Engineer: A leucine sits at the heart of my site on the DUF2087 domain-containing protein from Bifidobacteriaceae, with both its side chain and its backbone engaged by my 71-residue minibinder.

The target is: MTFVHDMQRILKQHRIMLTSLRTPKLRKRFAQLLAEQDGNSSANPVTESGIDKPFKNIDWLNTAYDDGAQGALSQQIDALNELLAPYSLLYTDFIDDLPLNWEERKQVIRRICERVFSVPVANRKWLTEAEYNARLSMVVADVVTIRRYSIDMRIVERDDRGERYWLA

My starting binder is: SSEREERRLEKKLDKLDEEMKKLLKEIKKEFDANGGGEPSPSTKKKLREYHKAKKAYAKASAALKAVRESQ

Analyst: That leucine is L90. The structures and binding effects here may be plausible, but all are computed, not measured. Each design mutates the template, meaning the best binder so far, and is compared with it.

Engineer: Binder K28, in helix 1, forms a salt bridge with target E82 and rests against Y87. Would ordering K28D give me a better binder?

Analyst: No, a far worse one is predicted, with no reliable placement on the target. Aspartate probably turns attraction to E82 into repulsion.

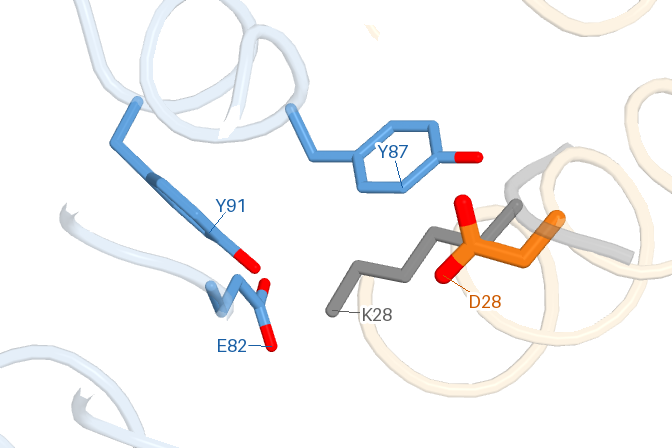
K28D is overlaid on the earlier pose, with the old side chain gray, the new one orange, and target E82, Y87 and Y91 blue. Dashes in these pictures mark polar contacts in a single prediction; the text follows the consensus of the predictions, so the two can differ.

Engineer: Binder L24, in helix 1, contacts target L90 and Y91. Should I expect L24F to leave binding intact, or change it?

Analyst: Expect a change for the better. Phenylalanine keeps those contacts and adds target F3, E82 and Y87, although binder D17 loses its hydrogen bond to target T2. The ring likely fills this largely aromatic patch more fully. L24F joins the template.

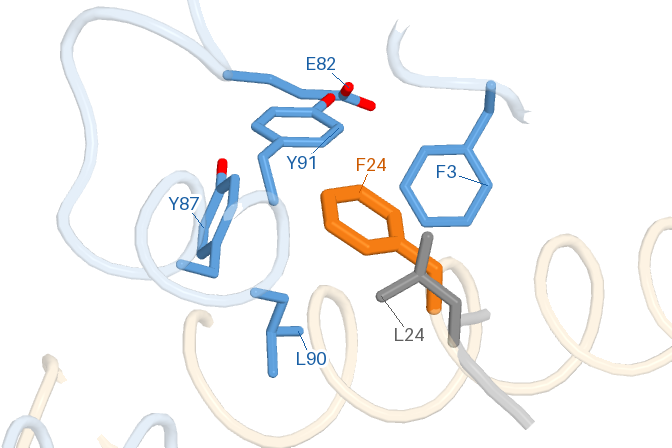
L24F is shown with target F3, E82, Y87, L90 and Y91.

Engineer: Binder D32, in helix 1, lies against target Y87. Is D32T worth synthesizing for tighter binding?

Analyst: Yes, likely worth it, as predicted binding improves. Threonine only grazes Y87, while binder K28 regains its salt bridge with target E82. Removing a nearby negative charge may free the lysine for that pairing. D32T is carried forward.

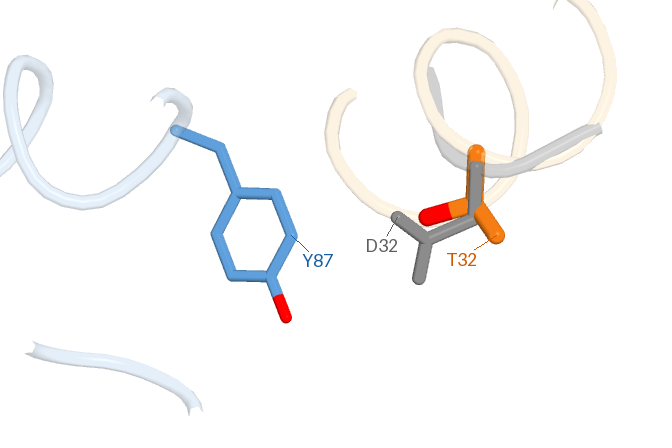
D32T is shown beside target Y87.

Engineer: Binder F24 now touches target F3, Y87, L90 and Y91. Would F24Y give me a better binder than I have?

Analyst: No, the prediction is far worse, so F24 stays. No dependable bound arrangement emerges, but a hydroxyl may be costly to bury in this greasy patch.

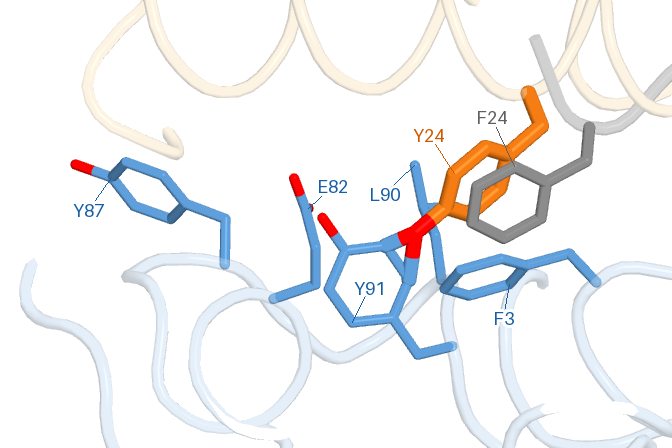
F24Y appears with target F3, E82, Y87, L90 and Y91.

Engineer: P39, in the binder's loop, sits against target A134. Should I expect P39V to change binding?

Analyst: It should leave predicted binding intact. Valine still meets A134, suggesting another nonpolar side chain suffices, though binder E38 loses its hydrogen bond to target N133. The template keeps proline.

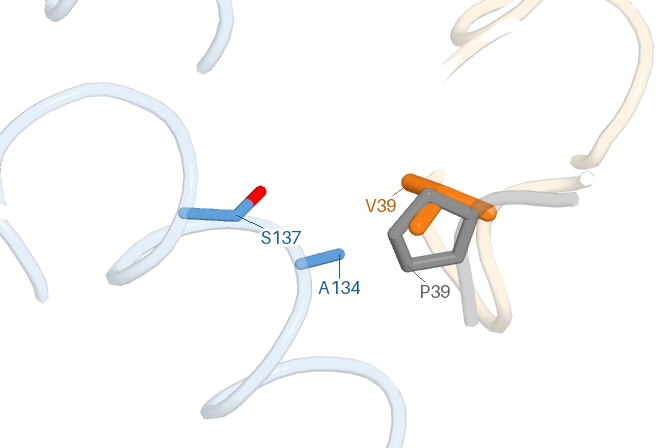
P39V is shown near target A134 and S137.

Engineer: Binder H51, in helix 2, contacts target F94 and M138 and hydrogen-bonds to the backbone of S137. Is H51L worth making?

Analyst: No, it is predicted to bind far worse. Leucine keeps the packing but cannot make that bond, which may contribute. Binder E38 loses its bond to target N133, and binder L47 leaves S137, while the binder's G36 backbone gains a bond to target R135.

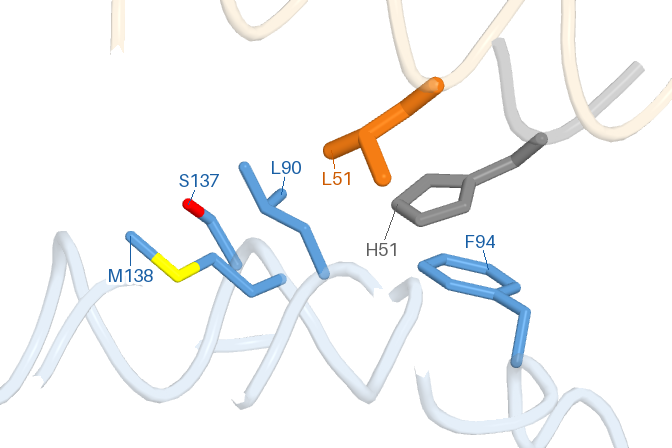
H51L is shown with target L90, F94, S137 and M138.

Engineer: Binder F31, in helix 1, leans on target M138. Would ordering F31Y get me a better binder?

Analyst: Yes, a better one is predicted. Tyrosine retains M138 and also reaches target P86 and Y87. No new hydrogen bond appears, so broader packing is the likelier reason. The template now carries L24F/F31Y/D32T.

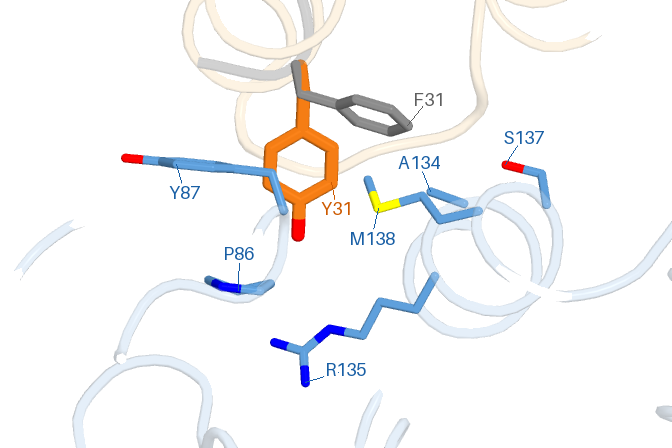
F31Y appears among target P86, Y87, A134 and M138.

Engineer: In this template, binder F24 contacts target F3, L90 and Y91. Should I expect F24Y to leave binding intact here?

Analyst: Expect a change for the worse. Tyrosine contacts and hydrogen-bonds to target E82 and keeps L90 and Y91, but loses F3. The bond apparently fails to repay the cost of accommodating a hydroxyl, which fares poorly in both backgrounds.

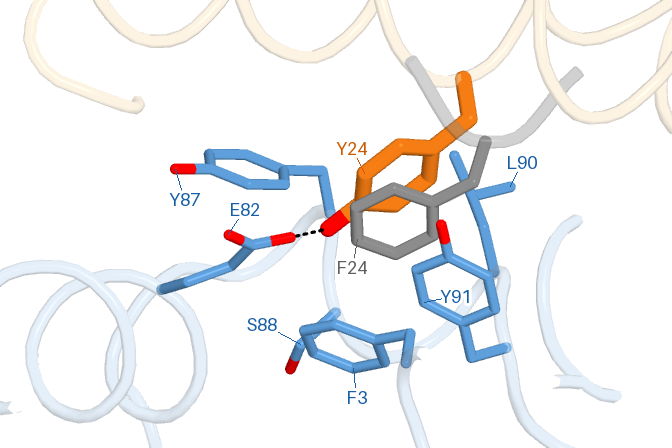
F24Y is shown with target F3, E82, L90 and Y91.

Engineer: Binder G36, in the loop, just brushes target A130, E131 and A134. Is G36N worth synthesizing?

Analyst: No, predicted binding is far worse. Asparagine still skims E131 and A134, so the contacts don't explain it. The loop may need a backbone shape that favors glycine.

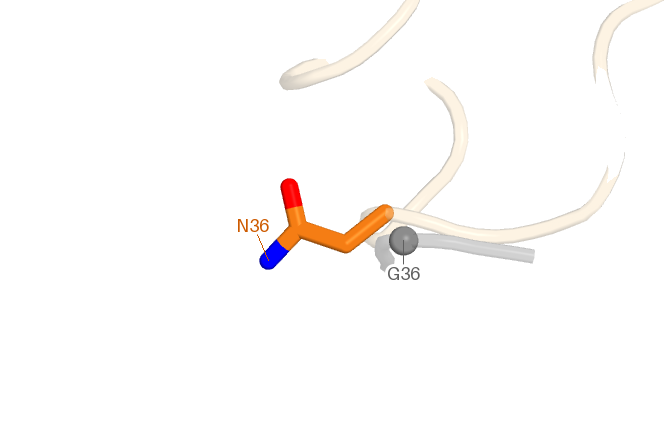
G36N is shown with no target residue close enough to draw.

Engineer: Binder K28 still pairs with target E82 and lies along Y87. Would K28I give me a better binder?

Analyst: No, a far worse one is predicted, without a trustworthy bound pose. Since neutral isoleucine fails as aspartate does, the common cause is probably losing lysine's positive charge and reach.

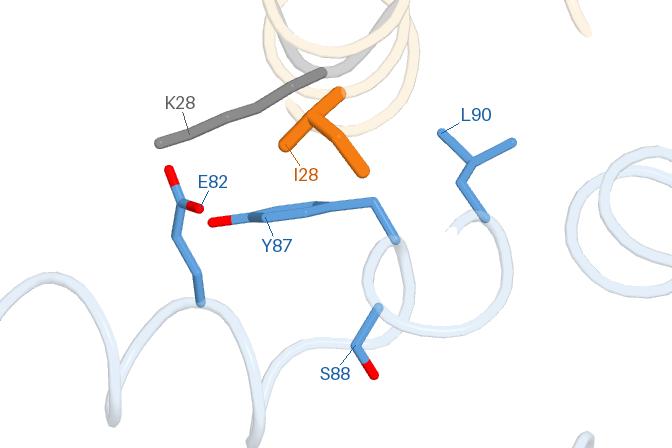
K28I is overlaid on the earlier pose beside target E82, Y87, S88 and L90.

Engineer: Binder H51 now rests against target F94 and M138. Should I expect H51D to preserve binding, or change it?

Analyst: Expect it to get far worse. Aspartate finds no stable contact and the binder shifts, losing its K28 salt bridge and its E38 packing against target N133. A negative charge likely suits these nonpolar neighbors badly.

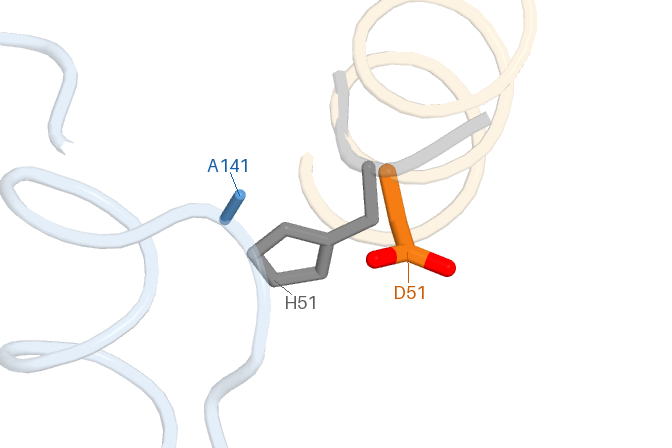
H51D is shown near target A141, with the old binder overlaid on the new pose.

Engineer: Binder L47, in helix 2, touches target S137 and M138. Is L47N worth making for tighter binding?

Analyst: Probably not; predicted binding looks unchanged. Asparagine contacts M138 and hydrogen-bonds to its backbone. The pose shifts, bringing binder Y31, P39 and H51 against target L90, M138 and D93 respectively, while contacts with target P86 and N133 lapse. Gains and losses may cancel, and L47 stays.

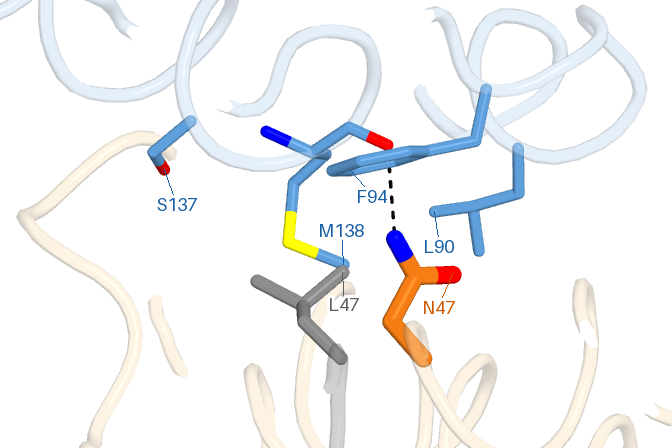
L47N appears with target L90, F94, S137 and M138.

Engineer: Binder K54, in helix 2, hydrogen-bonds to the target backbone at L90 and T92. Would ordering K54R improve my binder?

Analyst: No, a worse binder is predicted. Arginine keeps both bonds and adds a salt bridge with target D93, so the contacts don't account for the decline. Its bulkier tip may fit less comfortably.

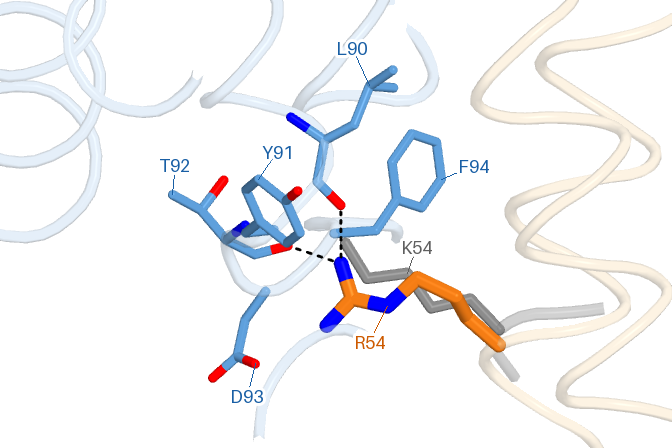
K54R is shown with target L90, T92 and D93.

Engineer: Binder P39 still meets target A134. Should I expect P39I to alter binding?

Analyst: Expect binding to stay intact, with no reason to replace proline. Isoleucine holds A134, while binder E38 loses contact with target N133. As with valine, a nonpolar contact seems sufficient.

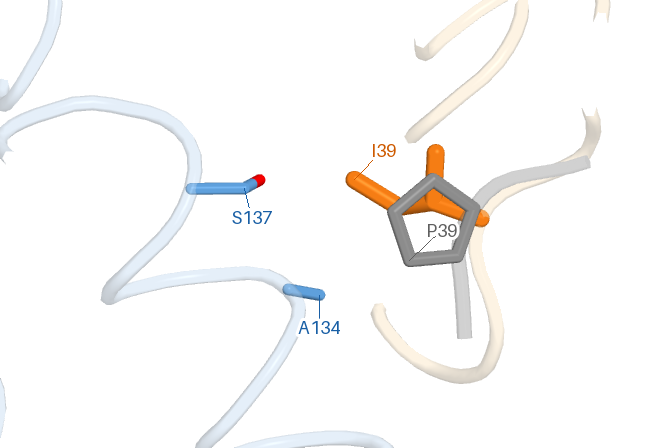
P39I appears beside target A134 and S137.

Engineer: Given that binder H51 touches target F94 and M138, is H51M worth synthesizing?

Analyst: No, it is predicted to bind far worse, although methionine touches both. The binder's loop gains contacts with target A130, E131 and R135 but loses its bond to N133, and binder D17 and K21 lose packing against target T2 and F3. Nonpolar contact alone apparently cannot replace histidine.

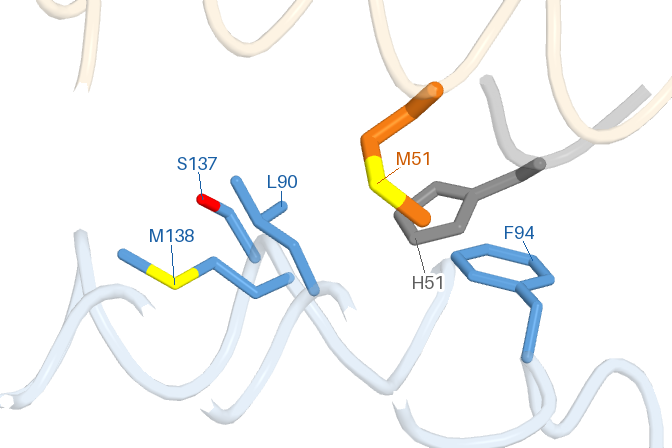
H51M is shown with target L90, F94, S137 and M138.

Engineer: H51F puts a different ring where histidine meets target F94 and M138. Would it give me a better binder?

Analyst: No, the prediction is far worse. Phenylalanine keeps both and adds target L90, while binder D17 leaves target T2 and binder E38 loses its bond to target N133. The P39 designs lose that bond harmlessly, so histidine's compact, polar ring more likely matters in itself, though the contacts don't settle why.

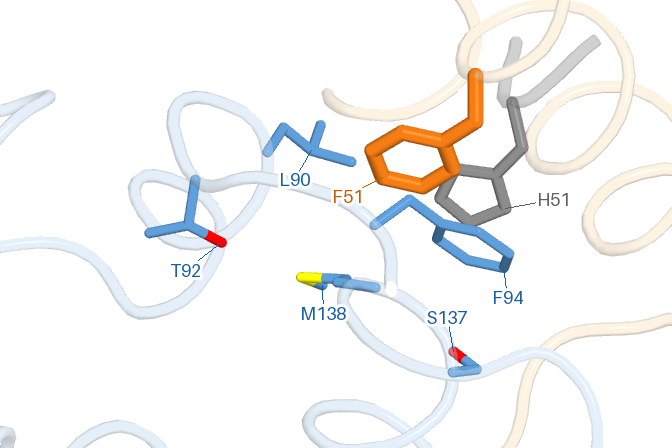
H51F appears among target L90, T92, F94, S137 and M138.

Engineer: Which design comes out best overall?

Analyst: L24F/F31Y/D32T, which is predicted to bind far better than the start and has a confidently modelled interface.

Its sequence is: SSEREERRLEKKLDKLDEEMKKLFKEIKKEYTANGGGEPSPSTKKKLREYHKAKKAYAKASAALKAVRESQ

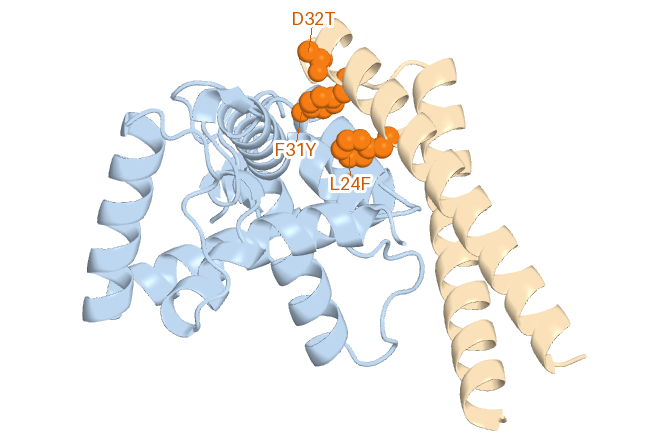
The final complex shows the target pale blue and the binder pale orange, with the L24F/F31Y/D32T side chains as orange spheres.

Engineer: So what does this target want from a binder?

Analyst: The predictions favor aromatic packing from helix 1: phenylalanine at 24 against target F3, L90 and Y91, and tyrosine at 31 against target P86, Y87 and M138. Alongside, they prefer threonine to aspartate at 32. They also favor lysine at 28 for target E82, histidine at 51 beside target F94 and M138, lysine at 54 for the target backbone at L90 and T92, and glycine at 36 in the loop.

Binder position 39 tolerates valine or isoleucine, and 47 tolerates asparagine, without predicted gain. The predictions argue against tyrosine at 24, aspartate or isoleucine at 28, asparagine at 36, arginine at 54, and acidic or purely nonpolar replacements at 51, even when the mutation adds contacts.